Side-chain recognition between a nanobody and a BrnT family toxin

The target was a BrnT family toxin from Coraliomargarita sinensis.

Target sequence: MYGDYEWHEPKNTLNRKKHGIDFREAVSVFDDERVMFFHDEKHSTTEDRFYAVGRMANGEIITVRFTMRERVRIFGANKVRKHRKYYEGETAY

Starting nanobody, numbered sequentially along the chain: QVQLQESGGGLVQAGGSLRLSCAVSGITVSRAMLYWYRQAPGKQRELVAIIFLDGTIYYADSAKGRFTISRDNTKNTVYLQMDNLKPEDTAVYYCNAFRGGRSYWGQGTQVTVSS

Backbone model:
Amino acid sequence: MYGDYEWHEPKNTLNRKKHGIDFREAVSVFDDERVMFFHDEKHSTTEDRFYAVGRMANGEIITVRFTMRERVRIFGANKVRKHRKYYEGETAY
Amino acid sequence: QVQLQESGGGLVQAGGSLRLSCAVSGITVSRAMLYWYRQAPGKQRELVAIIFLDGTIYYADSAKGRFTISRDNTKNTVYLQMDNLKPEDTAVYYCNAFRGGRSYWGQGTQVTVSS
């Protein structure tokens, strides 16, 4: 548990190994004034799933995957080239 | 001190309308993720609608076309307009906000839809 975020710690460990991103750092995208939010309709079966595209405190643009429970439950965080393009297109002049 | 206070619930006939209000203090609604949940007796909480930080709005399938979430930044208030109400909409409705890594919940307001 980290503030009012939550996650399954083995999933965080796996995410660090596969993507080099710790969920504790990933949740900083929710503090990004330019964060973008999307509904993941394809993977929303028994529970609505969403993702946020934003800039972490370290400056990298990432996708954070979450569900809405009593806390915001994080289940994935990684870089997605298509999502970064969305983010950069919105911020580009 | 963050507080959320729901109002506008009550008893209404099927096909009728209600507008729920959520007065927010301690945080600014324009800078929070805002949402409504509902919970019917014996059932789990169900997400109804969200306004995300970027202003994007999501509606659950049960609410699409009938419910409208909105906010009034001047009054620091969140609304849920509910039209064409059905008995299955009977539940306690909770206003919620998420900001700065913190979740805030209201006490809930009862909505009862008679057939």

All structures and effects on binding described here came from computation rather than measurement.

1. The first substitution, D54->W, replaced a CDR2 aspartate that lay against target M36 and F37 and hydrogen-bonded to the F37 backbone. Predicted affinity decreased sharply relative to the starting design, and the variant could not be placed reliably on the target. A bulky indole probably could not reproduce the close backbone contact of the short, polar aspartate.

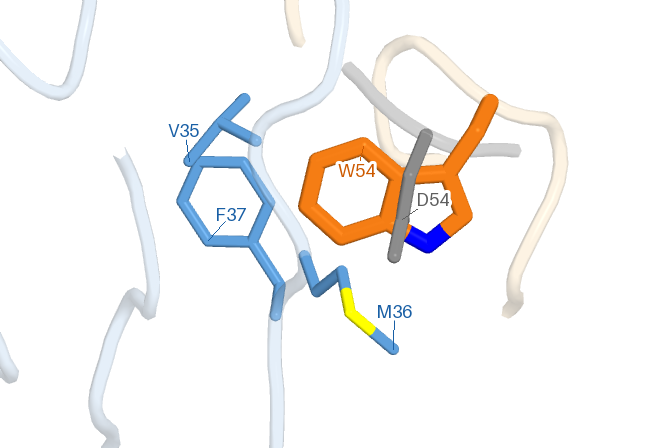
D54->W laid onto the earlier pose beside target V35, M36 and F37, with the old side chain gray, the new one orange and target residues blue. Dashes in these pictures mark polar contacts in a single prediction; a bond that most other predictions lack is treated as absent in the text.

2. F52->V put a small, branched side chain in place of a CDR2 ring that touched target F37, F50 and F66. The variant ranked far worse than the starting design and had no well-defined binding mode. Valine is hydrophobic, but it likely lacked the reach and flat face needed to engage this aromatic cluster.

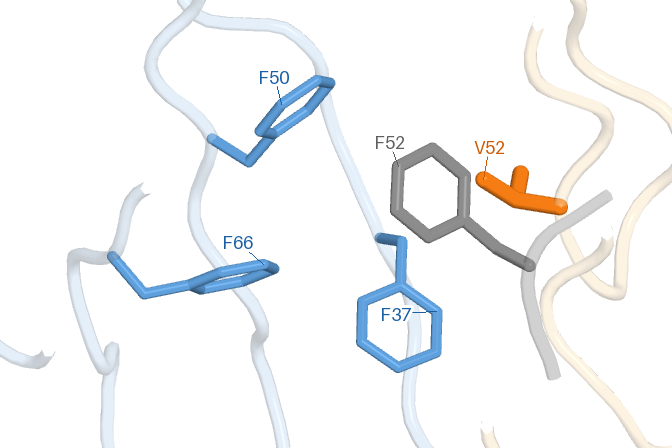
F52->V with target F37, F50 and F66.

3. In CDR1, R31->Y exchanged an arginine that only grazed target E33. Predicted affinity was essentially unchanged, and the substitution was not kept. The tyrosine made no persistent contact, suggesting that this position lay too far toward the rim to contribute much.

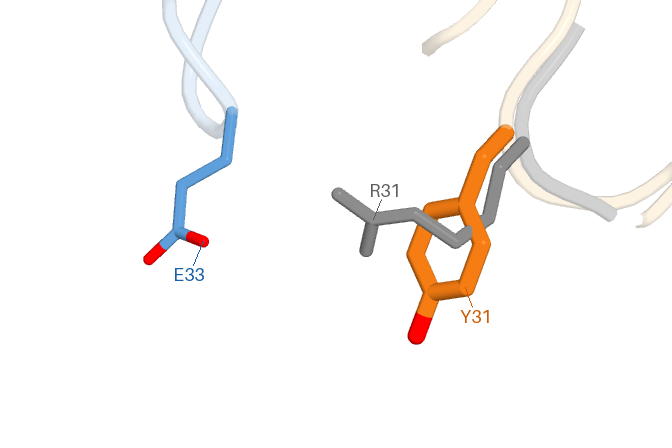
R31->Y with target E33.

4. The paired substitution I50->F/F52->Y enlarged neighboring CDR2 side chains. Binder I50 had rested on target F50, and binder F52 on target F37, F50 and F66. The pair was expected to reduce affinity greatly. No dependable pose emerged; crowding of the aromatic patch was plausible, but this step alone could not assign the loss to either change.

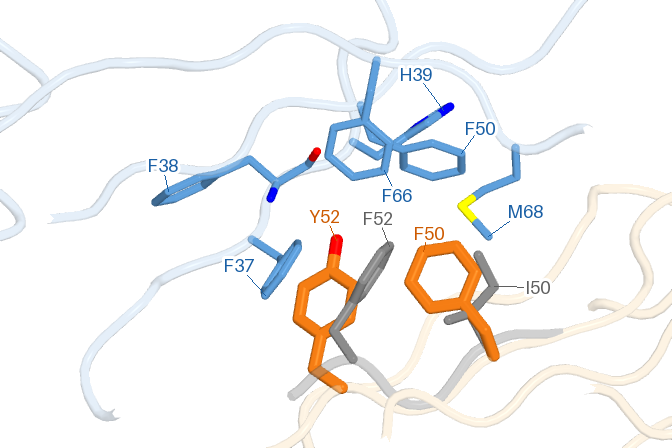
I50->F/F52->Y laid onto the earlier pose, with target residues including F37, F50, F66 and M68.

5. Y58->R replaced a CDR2 tyrosine that contacted target H39, D48 and F50 and hydrogen-bonded to D48. The design ranked far lower than the start, and its placement was uncertain. Although arginine could in principle pair with D48, charge apparently did not compensate for removing an aromatic ring from beside target H39 and F50.

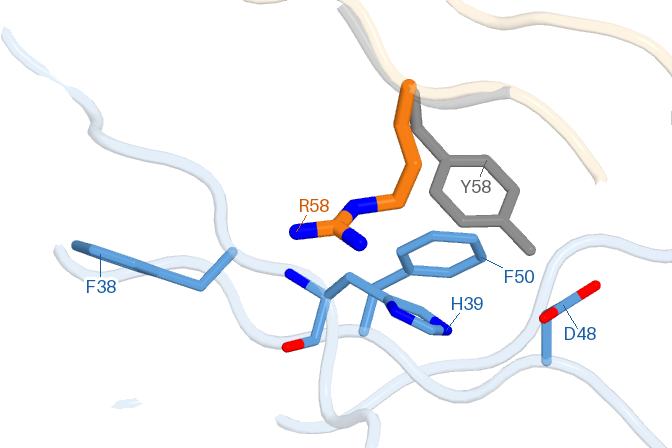
Y58->R laid onto the earlier pose, with target F38, H39, D48 and F50.

6. In CDR3, F98->K introduced a positive charge where a phenyl ring had met target D4, Y5 and V72. A large decrease in predicted affinity followed. Without a reliable model of the complex, the cause could only be inferred: a slender lysine may have given up the ring's packing without securing polar contacts in return.

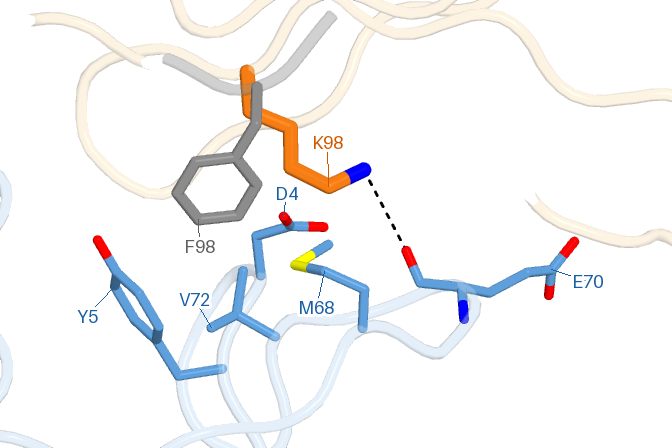
F98->K with target D4, Y5, M68, E70 and V72.

7. S103->R lengthened a CDR3 serine that sat against target D4, bonded to it through its own backbone, and also hydrogen-bonded to the backbone of target E70. Predicted affinity was much lower, and no clear pose was found. Despite the acidic neighbors, the site probably offered too little room for arginine.

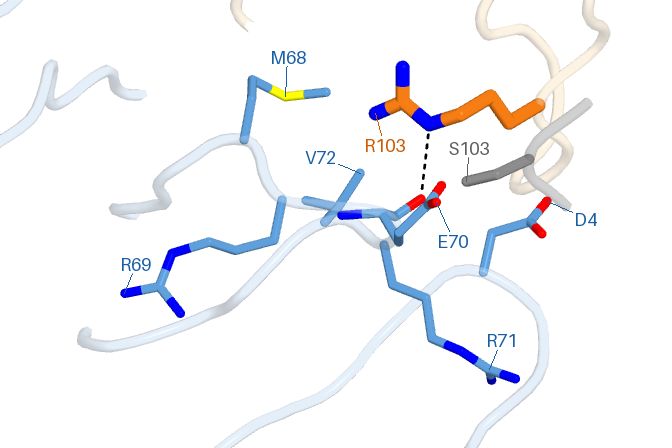
S103->R with target D4 and the stretch from M68 to V72.

8. Y35->F/Y58->L removed the hydroxyl from a CDR1 tyrosine touching target M68, along with the ring that met target H39, D48 and F50. The variant ranked far worse than the start and lacked a convincing bound arrangement. Loss of aromatic packing and hydrogen bonding at binder position 58 would agree with step 5, although the two substitutions were not separated.

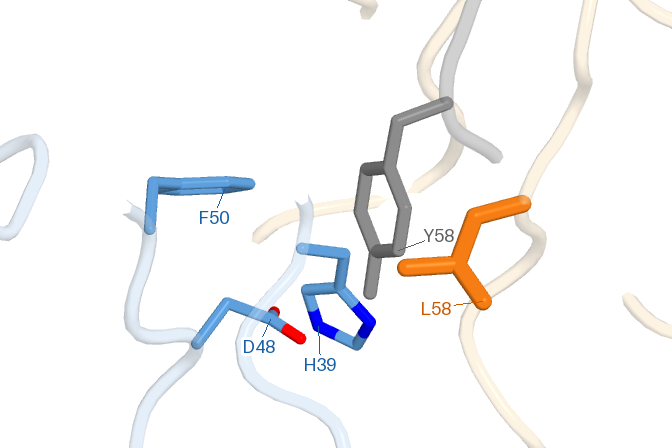
Y58->L with target H39, D48 and F50.

9. F52->I placed isoleucine at the binder position facing target F37, F50 and F66. Predicted affinity decreased steeply, leaving no trustworthy contacts to inspect. Like valine, isoleucine branches close to the backbone, and its shape seemed poorly matched to the surrounding rings.

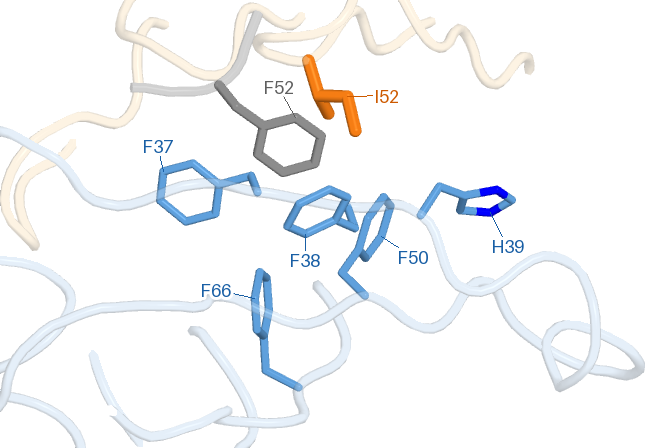
F52->I with target F37, F38, H39, F50 and F66.

10. With F52->M, the ring contacting those same target phenylalanines became a flexible, unbranched chain. This was expected to reduce affinity severely, and the starting design remained the running best. The binding mode was unresolved. Since methionine adapts well to many nonpolar pockets, the result suggested a need for the ring's shape as well as its hydrophobicity.

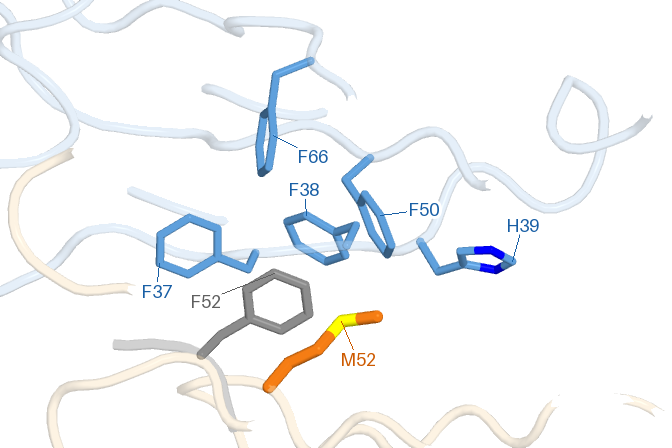
F52->M with target F37, F38, H39, F50 and F66.

11. Y58->W exchanged the tyrosine lying against target H39, D48 and F50, and hydrogen-bonded to D48, for a larger aromatic residue. Predicted affinity increased, and the variant became the running best. Tryptophan kept the same packing partners but hydrogen-bonded to H39 instead, while framework L47 of the binder gained contact with target M68. The indole probably covered this partly polar surface more fully while still supplying a hydrogen-bond donor.

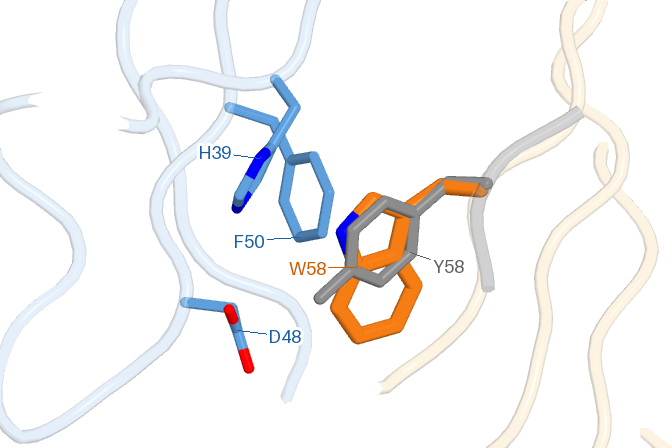
Y58->W with target H39, D48 and F50.

12. On the design carrying W58, Y35->L shortened the CDR1 side chain that pressed against target M68. The variant ranked higher and was carried forward. Leucine made only a glancing contact with M68, so the contacts did not explain the gain. A smaller residue may have let the neighboring surfaces settle together more easily.

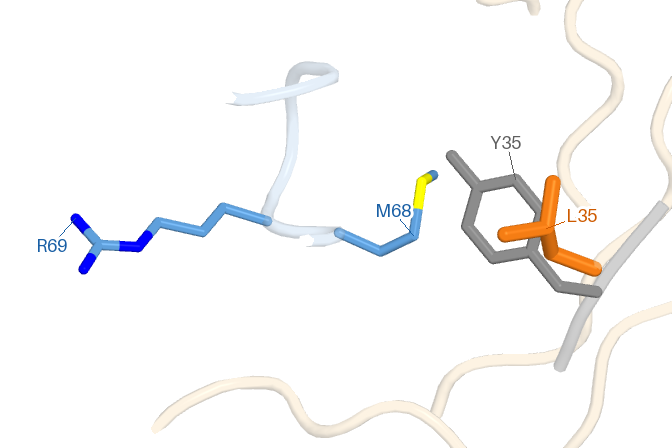
Y35->L with target M68 and R69.

13. I50->Y introduced a phenol ring in place of the binder isoleucine next to target F50. Predicted affinity was far lower than for the running best, and the complex could not be modelled with confidence. The space near target F50 and M68 seemed better suited to a compact aliphatic residue.

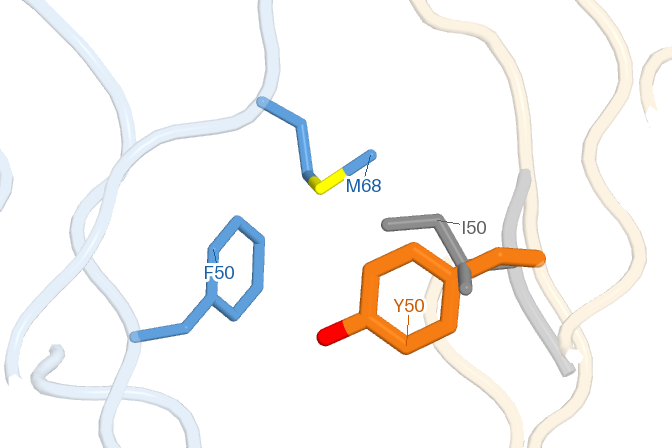
I50->Y laid onto the earlier pose, with target F50 and M68.

14. L53->I/F98->R altered two loops. Binder L53 had touched target V35 and F37, while F98 had touched target D4, Y5 and V72. The combination was expected to enhance affinity, and both substitutions joined L35 and W58 in the running best. I53 kept the leucine's partners. R98 lay against target D4 and M68, formed a salt bridge with D4 and hydrogen-bonded to the E70 backbone. Binder M33 also gained contact with target F37, and binder T56 bonded to that residue's backbone. In exchange, binder Y37 lost a hydrogen bond to the target R69 backbone, binder R45 lost a salt bridge with target E70, and the binder S103 backbone lost its bond to target D4. The flat guanidinium group, with its several donors, may have bridged D4 and E70 as lysine could not, but neither substitution was tested alone.

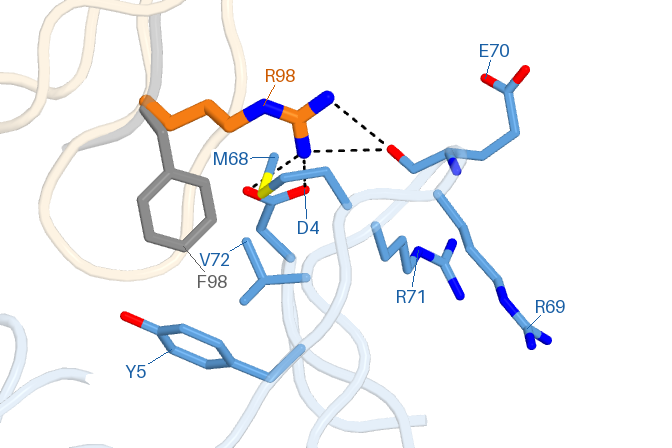
F98->R with target D4, Y5 and the stretch from M68 to V72.

15. R99->Y changed a CDR3 arginine that had no lasting contact with the target. The variant ranked about level with the running best and was not adopted. Tyrosine found no stable partner either, which suggested that this side chain mattered little even though its neighbor was closely engaged.

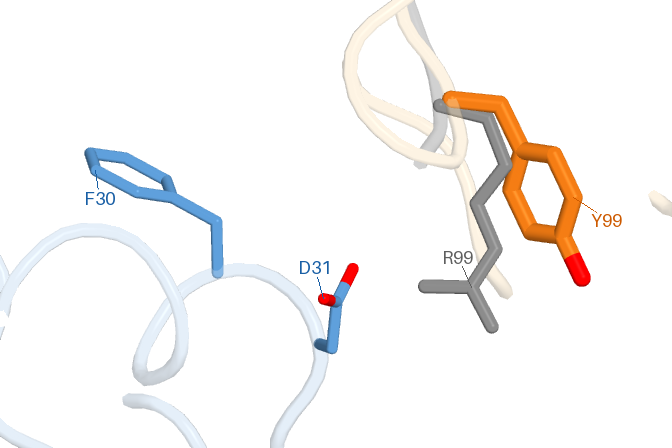
R99->Y with target F30 and D31.

16. I50->F, now made alone, enlarged a binder isoleucine that only brushed target F50 and M68 in the running best. Predicted affinity decreased greatly. The new ring did pack against both residues, and the binder G100 backbone gained a hydrogen bond to target D31. However, binder M33 and I53 lost their packing against target F37, and W58 lost its packing against target H39. The added bulk appeared to improve local contact at the cost of displacing the surrounding interface.

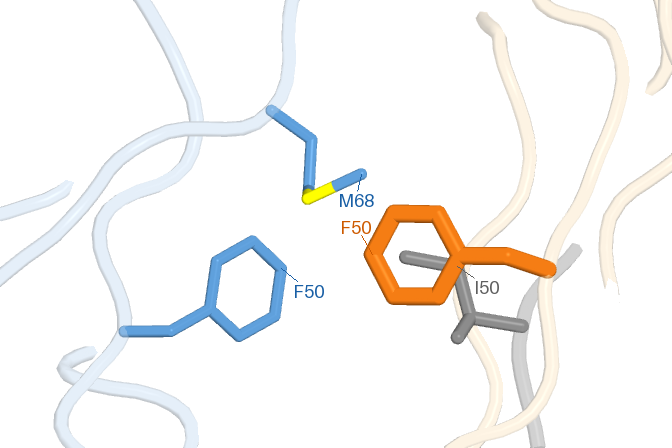
I50->F with target F50 and M68.

17. L35->D/F52->Y put a carboxylate where leucine had lightly touched target M68 and added a hydroxyl to the ring facing target F37, F50 and F66. The design ranked far worse, with no credible pose. Both changes brought polar groups toward nonpolar surfaces, and either might have carried a desolvation cost.

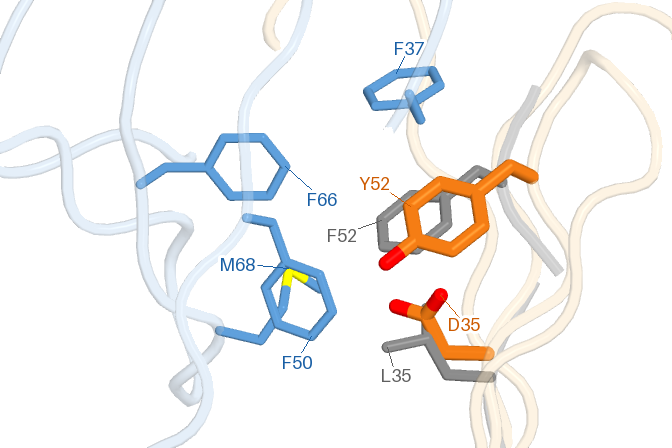
L35->D/F52->Y with target F37, F50, F66 and M68.

18. F52->Y by itself added only a hydroxyl to the binder ring among target F37, F50 and F66. Predicted affinity was much lower than for the running best, and the bound orientation was uncertain. The cluster probably had neither room nor a polar partner for the hydroxyl. This substitution could thus have sufficed for the losses in steps 4 and 17, leaving the effect of L35->D unknown.

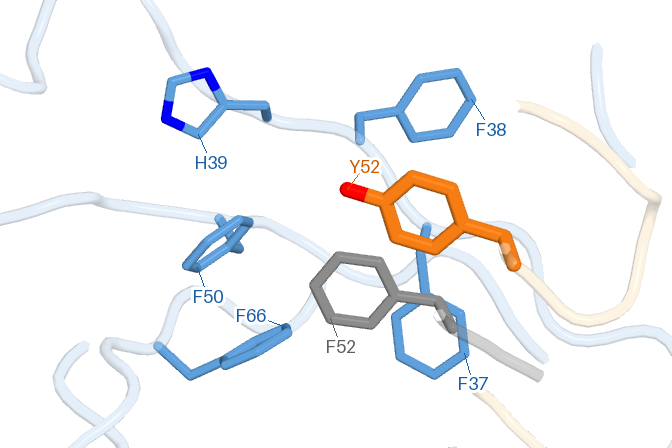
F52->Y with target F37, F38, H39, F50 and F66.

The best design overall came from step 14 and carried Y35->L/L53->I/Y58->W/F98->R. It ranked far better than the starting nanobody, and its interface was predicted with confidence.

Final sequence: QVQLQESGGGLVQAGGSLRLSCAVSGITVSRAMLLWYRQAPGKQRELVAIIFIDGTIWYADSAKGRFTISRDNTKNTVYLQMDNLKPEDTAVYYCNARRGGRSYWGQGTQVTVSS

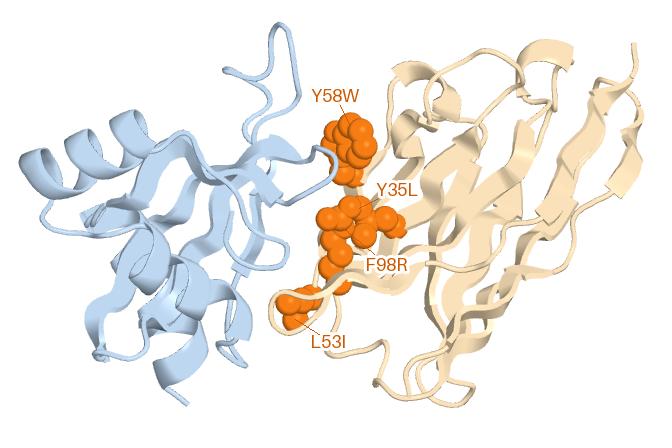
The whole final complex, with the target pale blue, the binder pale orange and side chains that differ from the start as orange spheres.

The predictions favored a binder whose CDR2 closely matched the target's aromatic face. Binder position 52 called for phenylalanine against target F37, F50 and F66; valine, isoleucine, methionine and tyrosine all ranked far lower. Position 58 favored a broad aromatic side chain over target H39, D48 and F50, with tryptophan the best of those tried, although its hydrogen bond to H39 did not persist in the final model. Around this core, binder M33, L47 and I53 supplied nonpolar packing, while the short polar residues D54 and T56 bonded to the target F37 backbone.

In CDR3, the favored arrangement engaged target D4 through arginine at position 98, the G101 backbone and a small serine at 103, with the caveat that R98 was assessed only alongside I53. Near target M68, leucine was preferred to tyrosine at binder position 35, whereas tyrosine at 31 or 99 made little difference. The predictions argued against aromatic bulk at binder position 50, tryptophan at 54, lysine at 98 and arginine at 58 or 103. A nearby acidic residue on the target was not enough to make a positive charge favorable, and extra local packing was no advantage when neighboring contacts were lost.